The starting design is a nanobody set against a polymerase nucleotidyl transferase domain-containing protein from the Bacteroidota/Chlorobiota group, with all three CDRs reaching the target. The structures and outcomes described here are model predictions, untested at the bench.

Target: MKNTLGKIIDYAARIADPEEIILFGSMSTGKANLFSDVDLLIVSDNPAIKKDVAARIRSFSRELSLKSDVLIYSRLEIESETQKPNSFIVAIIKSGKIVYKGY

Starting nanobody: QVQLVESGGGSVQAGGSLRLSCAASGSISSFLSIGWYRQAPGKQRELVAAIRISGRINYADFVKGRFTISRDNAKNTVYLQMNSLKPEDTAVYYCKAQVNIYGGVVEAKDYWGQGTQVTVSS

Predicted structure:
């Protein structure tokens, strides 16, 4: 059986060249249903990455009949988030599943 | 399961060269990453060089242009050309691949070869 989520992660790793990809939300916990989103946090220190990469990943996901949310943060931005109360990004890092590391 | 088999290790005088090979049982063009790590006695395993699925190559700082990683997708083989070897390069060199595992929930998994010894004498 084809793994549509795996294809989306491979595509994201290929085009974003990130440091990490973290899967979060219902697909990370095994509570996914037919209409669940693919929720990805792309950790990238490349300052040029942001313009259209998230949109390209969302379009690829849609071609495979899955809606995706794509967040892109640098390690510095993540560090800034650790200084905030109730950061959504910090929660993703604590509870999400690392599905790609660049090396 | 992915199998990785290293070869090409051995003993060499300082300043010499060796070429390591890592043959993979799967298509390496589909791996998230593939590369080389090393571990000297009493030290932690450390990155030497890796090729990401994006095509980006990462080298550890200690390489300083002495080593070159390459791949041959048709042979499913990754190479490490090691030139200007120093005694501190003495270590077991491991091939590592990161691959998505299909089985309901996507999981990236690391596979390691058995390692090949490189010994550089002064």
């Amino acid at each position: 059986m084809k793994n549509t989520l795996g294809k989306i992660i491979d595509y994201a790793a290929r085009i974003a060249d990130p440091e990490e990809i973290i899967l979060f939300g219902s697909m990370s916990t095994g509570k996914a249903n037919l209409f669940s989103d693919v929720d990805l946090l792309i950790v990238s220190d490349n300052p040029a990455i942001k313009k259209d990469v998230a949109a390209r990943i969302r379009s690829f996901s849609r071609e495979l009949s899955l809606k995706s949310d794509v967040l892109i943060y640098s390690r510095l931005e993540i560090e800034s988030e650790t200084q905030k109360p109730n950061s959504f990004i910090v929660a993703i890092i604590k509870s999400g599943k690392i599905v790609y590391k660049g090396y | 399961q992915v199998q990785l088999v290293e070869s090409g290790g051995g003993s060499v005088q300082a300043g010499g060269s060796l070429r390591l090979s890592c043959a993979a049982s799967g298509s390496i063009s589909s791996f998230l990453s593939i590369g080389w790590y090393r571990q000297a006695p009493g030290k932690q395993r450390e990155l030497v060089a890796a090729i990401r699925i994006s095509g980006r190559i990462n080298y550890a700082d200690f390489v300083k242009g002495r080593f070159t990683i390459s791949r041959d997708n048709a042979k499913n083989t990754v190479y490490l050309q090691m030139n200007s070897l120093k005694p501190e390069d003495t270590a077991v060199y491991y091939c590592k691949a990161q691959v998505n595992i299909y089985g309901g929930v996507v999981e990236a998994k690391d596979y390691w070869g058995q390692g090949t010894q490189v010994t550089v004498s002064s």

Residues are numbered sequentially along each chain, not by an antibody scheme. The site comprises the target's N-terminal helix, the loop after it containing Asp17, and a C-terminal strand running from Lys97 to Lys101. CDR2 lies over the end of the helix and the loop, CDR3 spans helix and strand, and Leu32 of CDR1 touches the target's Asp10 and Tyr100. This design is the first template; each mutant is made from, and compared with, the best design so far.

The first mutant is S54T. In CDR2, Ser54 rests against the target's Arg14 and Asp17 and hydrogen-bonds to the aspartate. Predicted affinity is much lower, and no reliable binding pose emerges. Threonine keeps the hydroxyl, so the likely trouble is fitting a branched side chain into a close space.

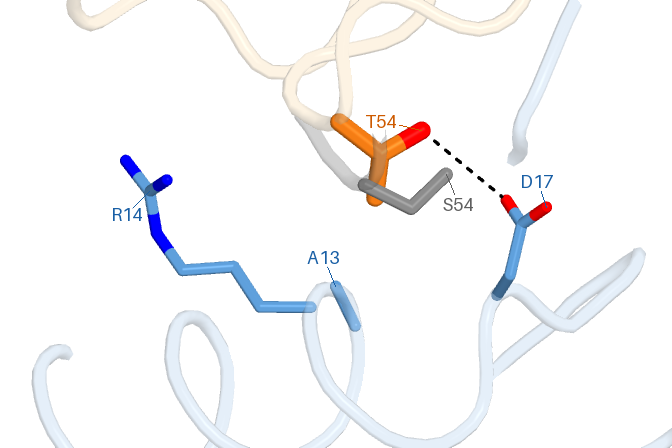
S54T near the target's Ala13, Arg14 and Asp17, with the old side chain in gray, the new one in orange and target residues in blue. These views use one predicted model apiece and draw its polar contacts as dashes; the text goes by what most predictions agree on, which may be fewer bonds.

I53E and R56Y come together in CDR2. Ile53 lies on the target's Asp10, Ala13 and Arg14, while Arg56 forms salt bridges with its Asp17 and Glu19. The pair lowers predicted affinity sharply and leaves the pose uncertain. Placing an acid near Asp10 and removing a positive charge from an acidic patch could each be costly.

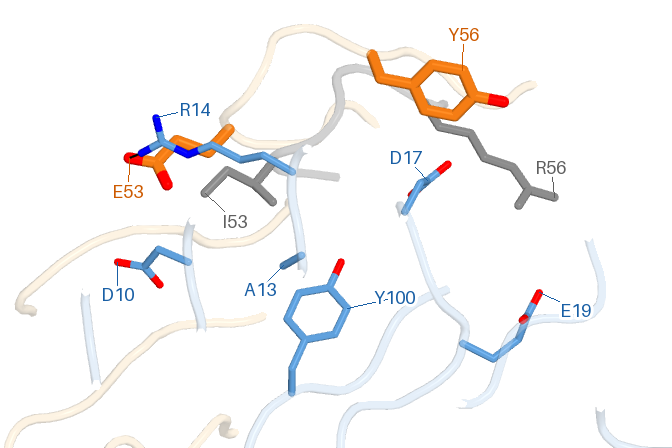
I53E and R56Y with the target's Asp10, Ala13, Arg14, Asp17 and Glu19.

The next mutant combines R52K with S54Y. Arg52, also in CDR2, pairs with the target's Asp17 and Glu19 and hydrogen-bonds to the backbone of Asp17, Pro18 and Gly102; Ser54 bonds to the same aspartate. Predicted affinity is far lower, with no dependable pose. Lysine lacks arginine's spread of hydrogen-bond donors and tyrosine may crowd the serine's site, but their effects cannot be separated.

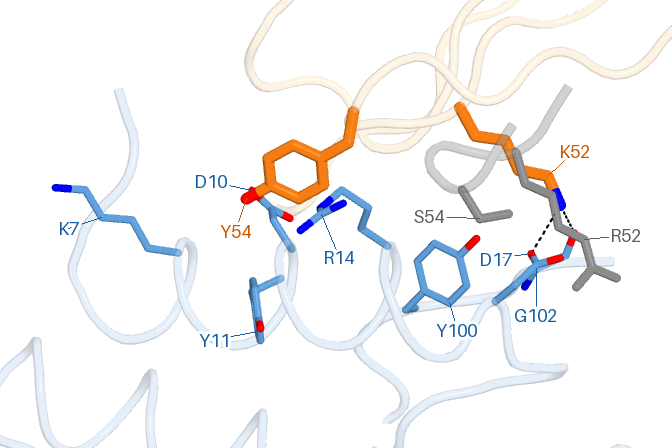
R52K and S54Y near the target's Arg14, Asp17, Tyr100 and Gly102.

In CDR3, N100D and Y102H replace an asparagine that hydrogen-bonds to the target's Asp10 and a tyrosine that touches its Asn3. Predicted affinity falls a long way, and the model cannot place the nanobody with confidence. Repulsion between the new aspartate and Asp10 is plausible, though the histidine may contribute.

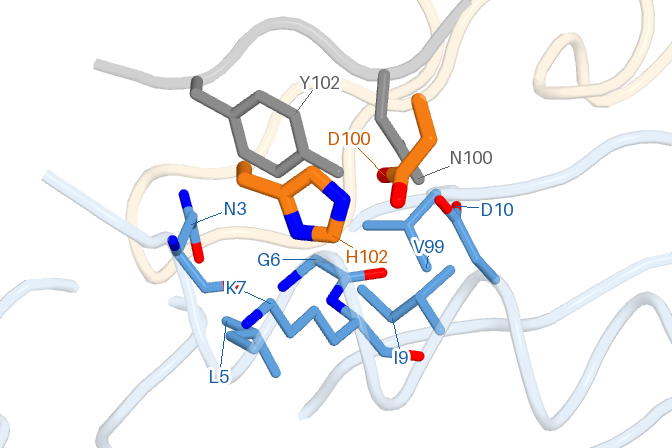
N100D and Y102H, laid onto the template's pose, near the target's Asn3, Gly6 and Asp10.

R52Y and V106Y change both loops. Arg52 holds its polar network around the target's Asp17, and Val106 in CDR3 lies against the target's Leu5, Gly6 and Ile9, with a backbone hydrogen bond to Lys97. Predicted affinity is higher, and this mutant becomes the template. Tyr52 sits against the target's Gly102 and Tyr103, while Tyr106 keeps the helix contacts and adds Val99 but lacks the Lys97 bond. The binder's Arg56 now reaches Tyr103 and gives up Glu19, and Leu32 leaves Asp10. Ring packing appears to outweigh the lost polar bonds, although this mutant alone cannot say which ring matters.

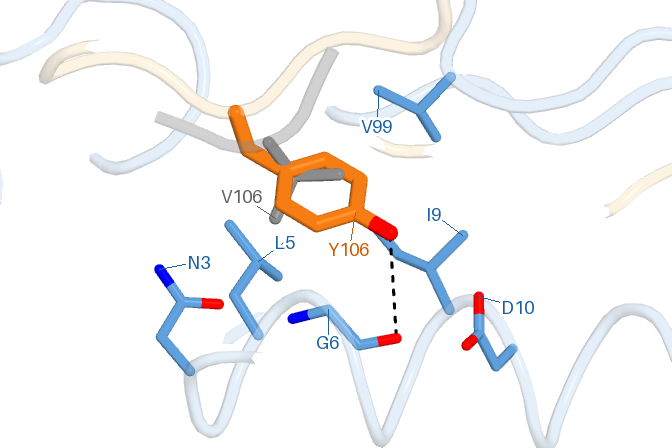
V106Y with the target's Leu5, Gly6, Ile9 and Val99.

Y52R puts the arginine back in place of the ring lying on the target's Gly102 and Tyr103. With this swap alone, predicted affinity is much lower. The salt bridges to Asp17 and Glu19 return, but neither Arg52 nor Arg56 touches Tyr103. Tyr52 therefore matters in its own right, probably because covering the target's C-terminal residues is worth more than extra ion pairs, which must compete with water.

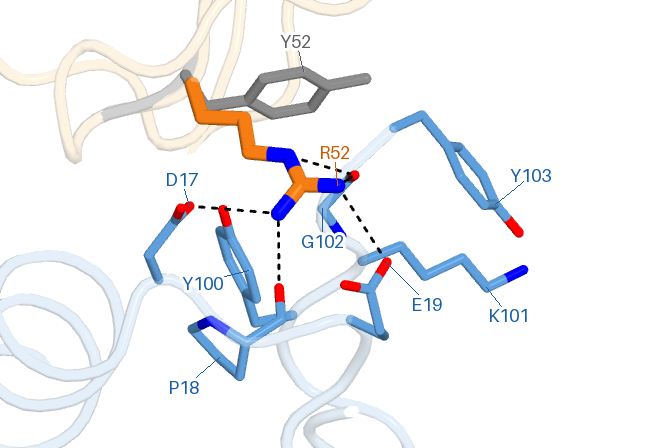
Y52R among the target's Asp17, Pro18, Glu19, Gly102 and Tyr103.

I53L reshapes a side chain that, in this template, contacts the target's Asp10, Ala13, Arg14 and Tyr100. Predicted affinity is lower. Leucine touches the same residues, but CDR3 adjusts: Asn100 trades the target's Asp10 for the Val99 backbone, Tyr106 loses Val99, and Val105 meets Ser28 and Thr29. Isoleucine's branching may fit better, though the local contacts do not show why.

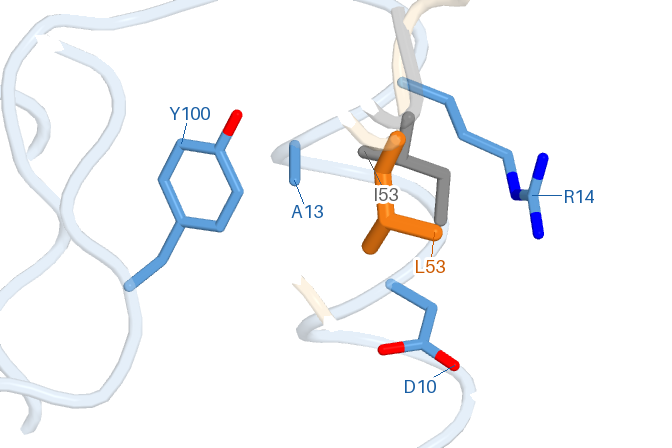
I53L against the target's Asp10, Ala13, Arg14 and Tyr100.

I53A trims that same isoleucine, seated between the target's helix and Tyr100, to a methyl group. The result is lower predicted affinity. Alanine retains Ala13 and Arg14 but cannot reach Asp10 or Tyr100, and a new backbone hydrogen bond from the binder's Ser29 to Arg14 does not compensate. The position seems to need both sufficient bulk and a particular shape.

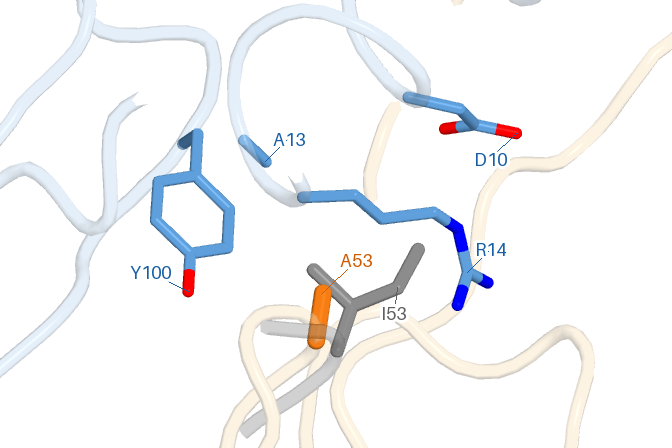
I53A with the target's Asp10, Ala13, Arg14 and Tyr100.

R56Y is now tried alone, replacing the arginine that pairs with the target's Asp17 and leans on Tyr103. Predicted affinity drops steeply, and no convincing pose remains. A ring might pack against Tyr103, but it cannot supply the charge that Asp17 presumably needs from this position.

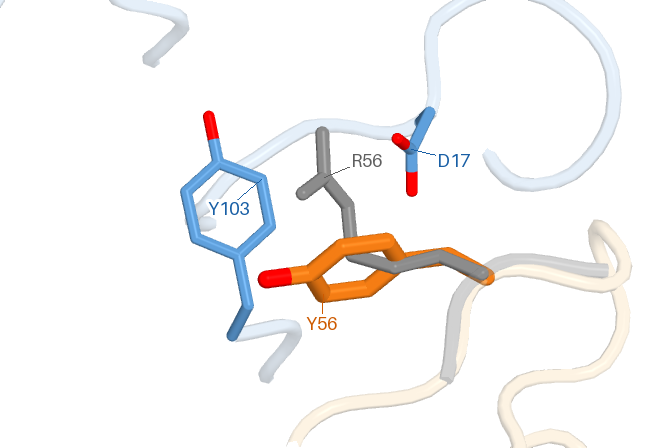
R56Y, laid onto the template's pose, beside the target's Asp17 and Tyr103.

Y106F removes the hydroxyl from the CDR3 ring that touches the target's Leu5, Gly6, Ile9 and Val99. Predicted affinity is far lower. Yet phenylalanine keeps all those neighbors and even regains the backbone hydrogen bond to Lys97, so the contacts leave this loss unexplained.

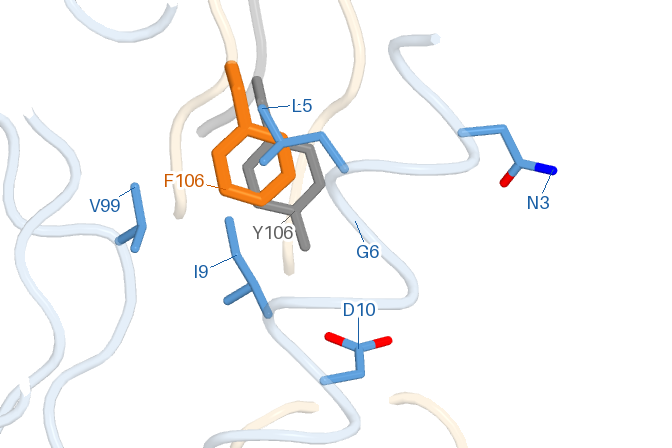
Y106F near the target's Leu5, Gly6, Ile9 and Val99.

R56E reverses the charge of the residue contacting the target's Asp17 and Tyr103. Here predicted affinity is much lower, and the pose is unresolved. Glutamate would face another carboxylate; together with the tyrosine result, this suggests that Arg56's salt bridge helps anchor CDR2.

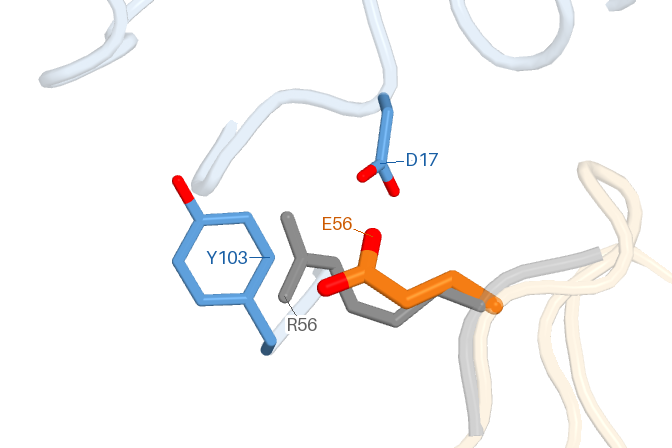
R56E, laid onto the template's pose, with the target's Asp17 and Tyr103.

In CDR1, S30F enlarges a serine that only grazes the target's Lys2. Predicted affinity is essentially unchanged, and the template stays. The phenylalanine merely brushes the target's Asp10. In CDR3, Asn100 moves from Asp10 to Val99, Tyr106 loses Val99, and Val105 touches Ser28. Position 30 probably lies too near the rim for a ring to bury much surface.

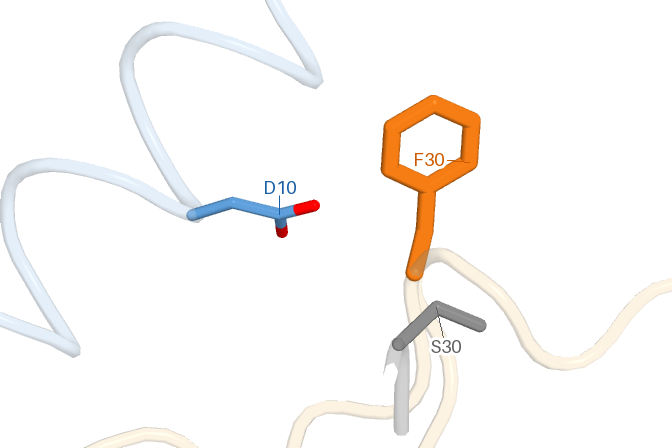
S30F beside the target's Asp10.

Y52A takes away the ring that covers the target's Gly102 and Tyr103. A large fall in predicted affinity follows, along with the loss of a credible pose. Alanine offers neither tyrosine's broad face nor arginine's polar bonds, which probably leaves this end of the interface unsupported.

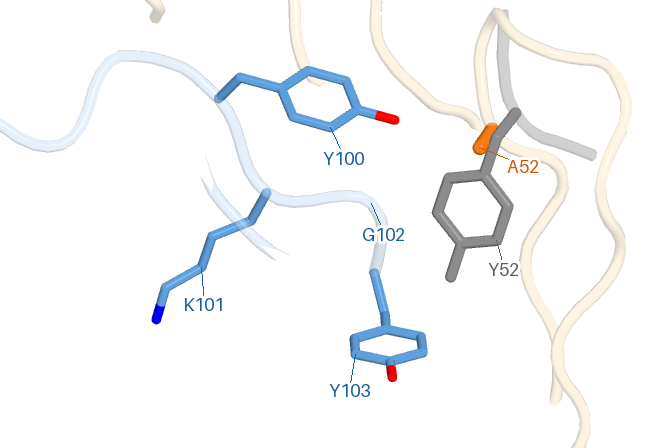
Y52A near the target's Tyr100, Lys101, Gly102 and Tyr103.

N100Y and Y106N exchange side chains within CDR3, where Asn100 bonds to the target's Asp10 and Tyr106 lies on its Leu5, Gly6, Ile9 and Val99. Predicted affinity is far lower, and the docking becomes uncertain. A ring may be too large at 100, or an amide too polar for the aliphatic patch under 106; either or both could be responsible.

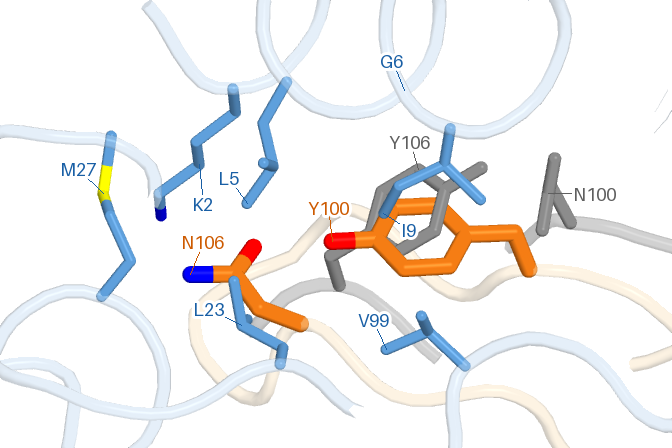
N100Y and Y106N near the target's Leu5, Gly6, Ile9 and Val99.

Y102F with Y106F strips the hydroxyls from the binder's Tyr102, now touching the target's Lys2, and from Tyr106 on the aliphatic patch. Predicted affinity is lower, though by less than with Y106F alone. Phe102 spreads over the target's Lys2, Asn3 and Gly6, while Phe106 leaves the patch and just skims Lys97. The added helix contact may partly offset the cost of the swap at 106.

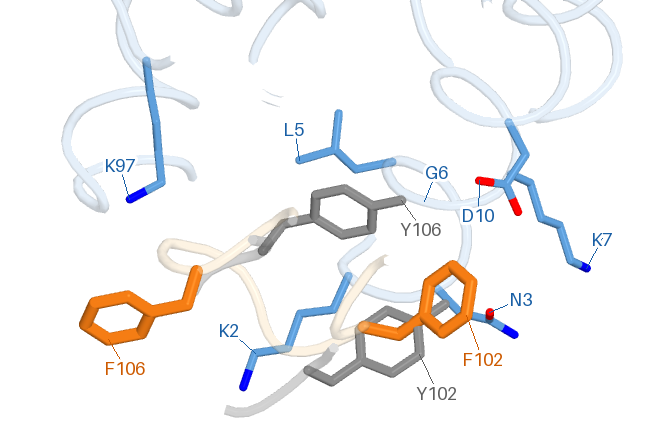
Y102F and Y106F with the target's Lys2, Asn3, Gly6 and Lys97.

Q98R and Y102V alter the CDR3 glutamine that rests on the target's Lys101 and hydrogen-bonds to its backbone, and the tyrosine against Lys2. The mutant has much lower predicted affinity. The pose shifts, Arg98 finds no lasting partner, and Val102 hardly reaches the target's Asn3. Losing the backbone bond, bringing a positive charge toward Lys101 and shortening residue 102 may all contribute.

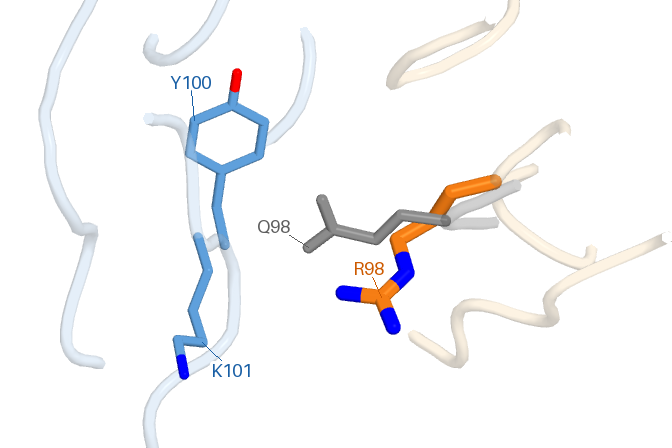
Q98R near the target's Tyr100 and Lys101.

L32N and A108L both face the target's strand, where Leu32 of CDR1 touches Tyr100 and Ala108 of CDR3 touches Val99. Predicted affinity is higher, and both swaps pass into the template. Asn32 keeps the Tyr100 contact and hydrogen-bonds to the Val99 backbone, while Leu108 extends across Ile98, Val99 and Tyr100. The binder's Ser30 also gains a backbone bond to the target's Lys2. An exposed strand offers backbone groups to an amide and nonpolar surface to a leucine, so either swap could be helping.

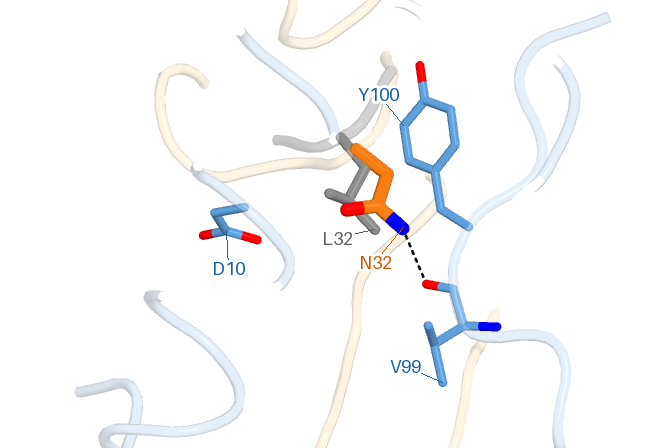
L32N with the target's Asp10, Val99 and Tyr100.

Y106V restores the starting valine where the tyrosine now touches the target's Ile9 and Val99. Predicted affinity is higher again, making this the template. Val106 contacts only Val99, but the binder's Tyr102 settles on the target's Leu5 and Gly6, and Val105 meets Lys97. Ser30 loses its bond to Lys2, and Leu108 no longer touches the target's Tyr100. The smaller residue may let CDR3 seat better in this background, although that does not explain why phenylalanine fared so much worse than tyrosine earlier.

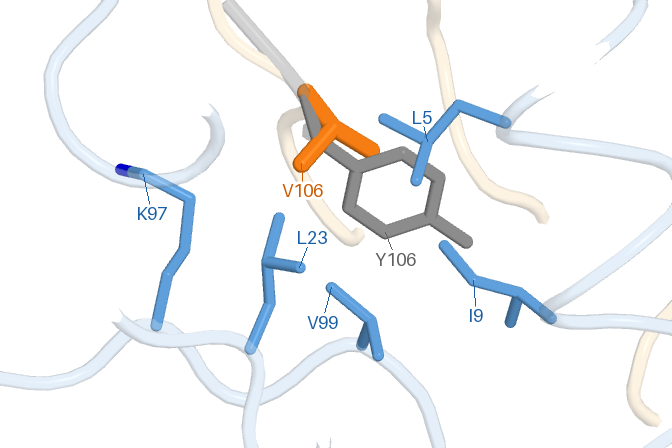
Y106V near the target's Leu5, Ile9, Lys97 and Val99.

This is the best design overall, with a confidently modelled interface and far higher predicted affinity than the start, from which it differs by L32N, R52Y and A108L.

Final nanobody: QVQLVESGGGSVQAGGSLRLSCAASGSISSFNSIGWYRQAPGKQRELVAAIYISGRINYADFVKGRFTISRDNAKNTVYLQMNSLKPEDTAVYYCKAQVNIYGGVVELKDYWGQGTQVTVSS

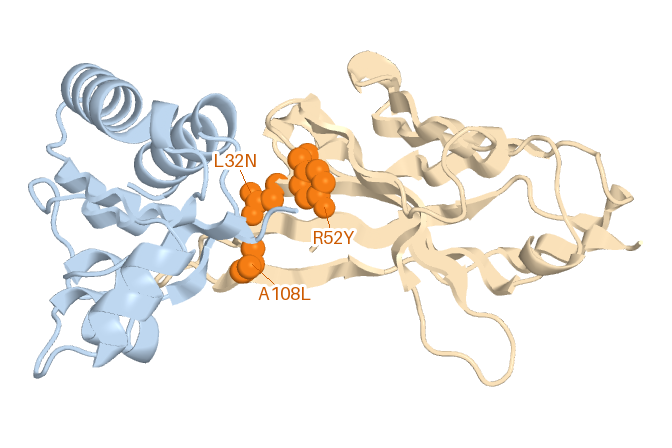
The final complex, with the target in pale blue, the binder in pale orange and side chains that differ from the start as orange spheres.

The predictions favor a binder whose CDR2 fits closely around the end of the target's helix and its C-terminus. That means tyrosine at 52 over the target's Gly102 and Tyr103, isoleucine at 53 between the helix and Tyr100, a small serine at 54 bonding to Asp17, and arginine at 56 to pair with that aspartate.

Along the target's strand, they favor amides that can bond to the backbone: the binder's Asn32 and Asn100 at Val99, and Gln98 at Lys101. Nonpolar side chains lie alongside, with Val106 on Val99 and Leu108 across Ile98, Val99 and Lys101, while the binder's Tyr102 covers Leu5 and Gly6 of the helix. The evidence for 32, 98, 100, 102 and 108 comes from paired swaps, so those preferences are less certain. Position 30 tolerates a ring but gains nothing from it.

The models argue against losing the ring at 52, reshaping 53, enlarging 54, removing the positive charge at 56 or placing phenylalanine at 106, and probably against acids near the target's Asp10. Extra salt bridges or added bulk do not by themselves raise predicted affinity here, and a residue accepted in one template is worth revisiting once its neighbors change.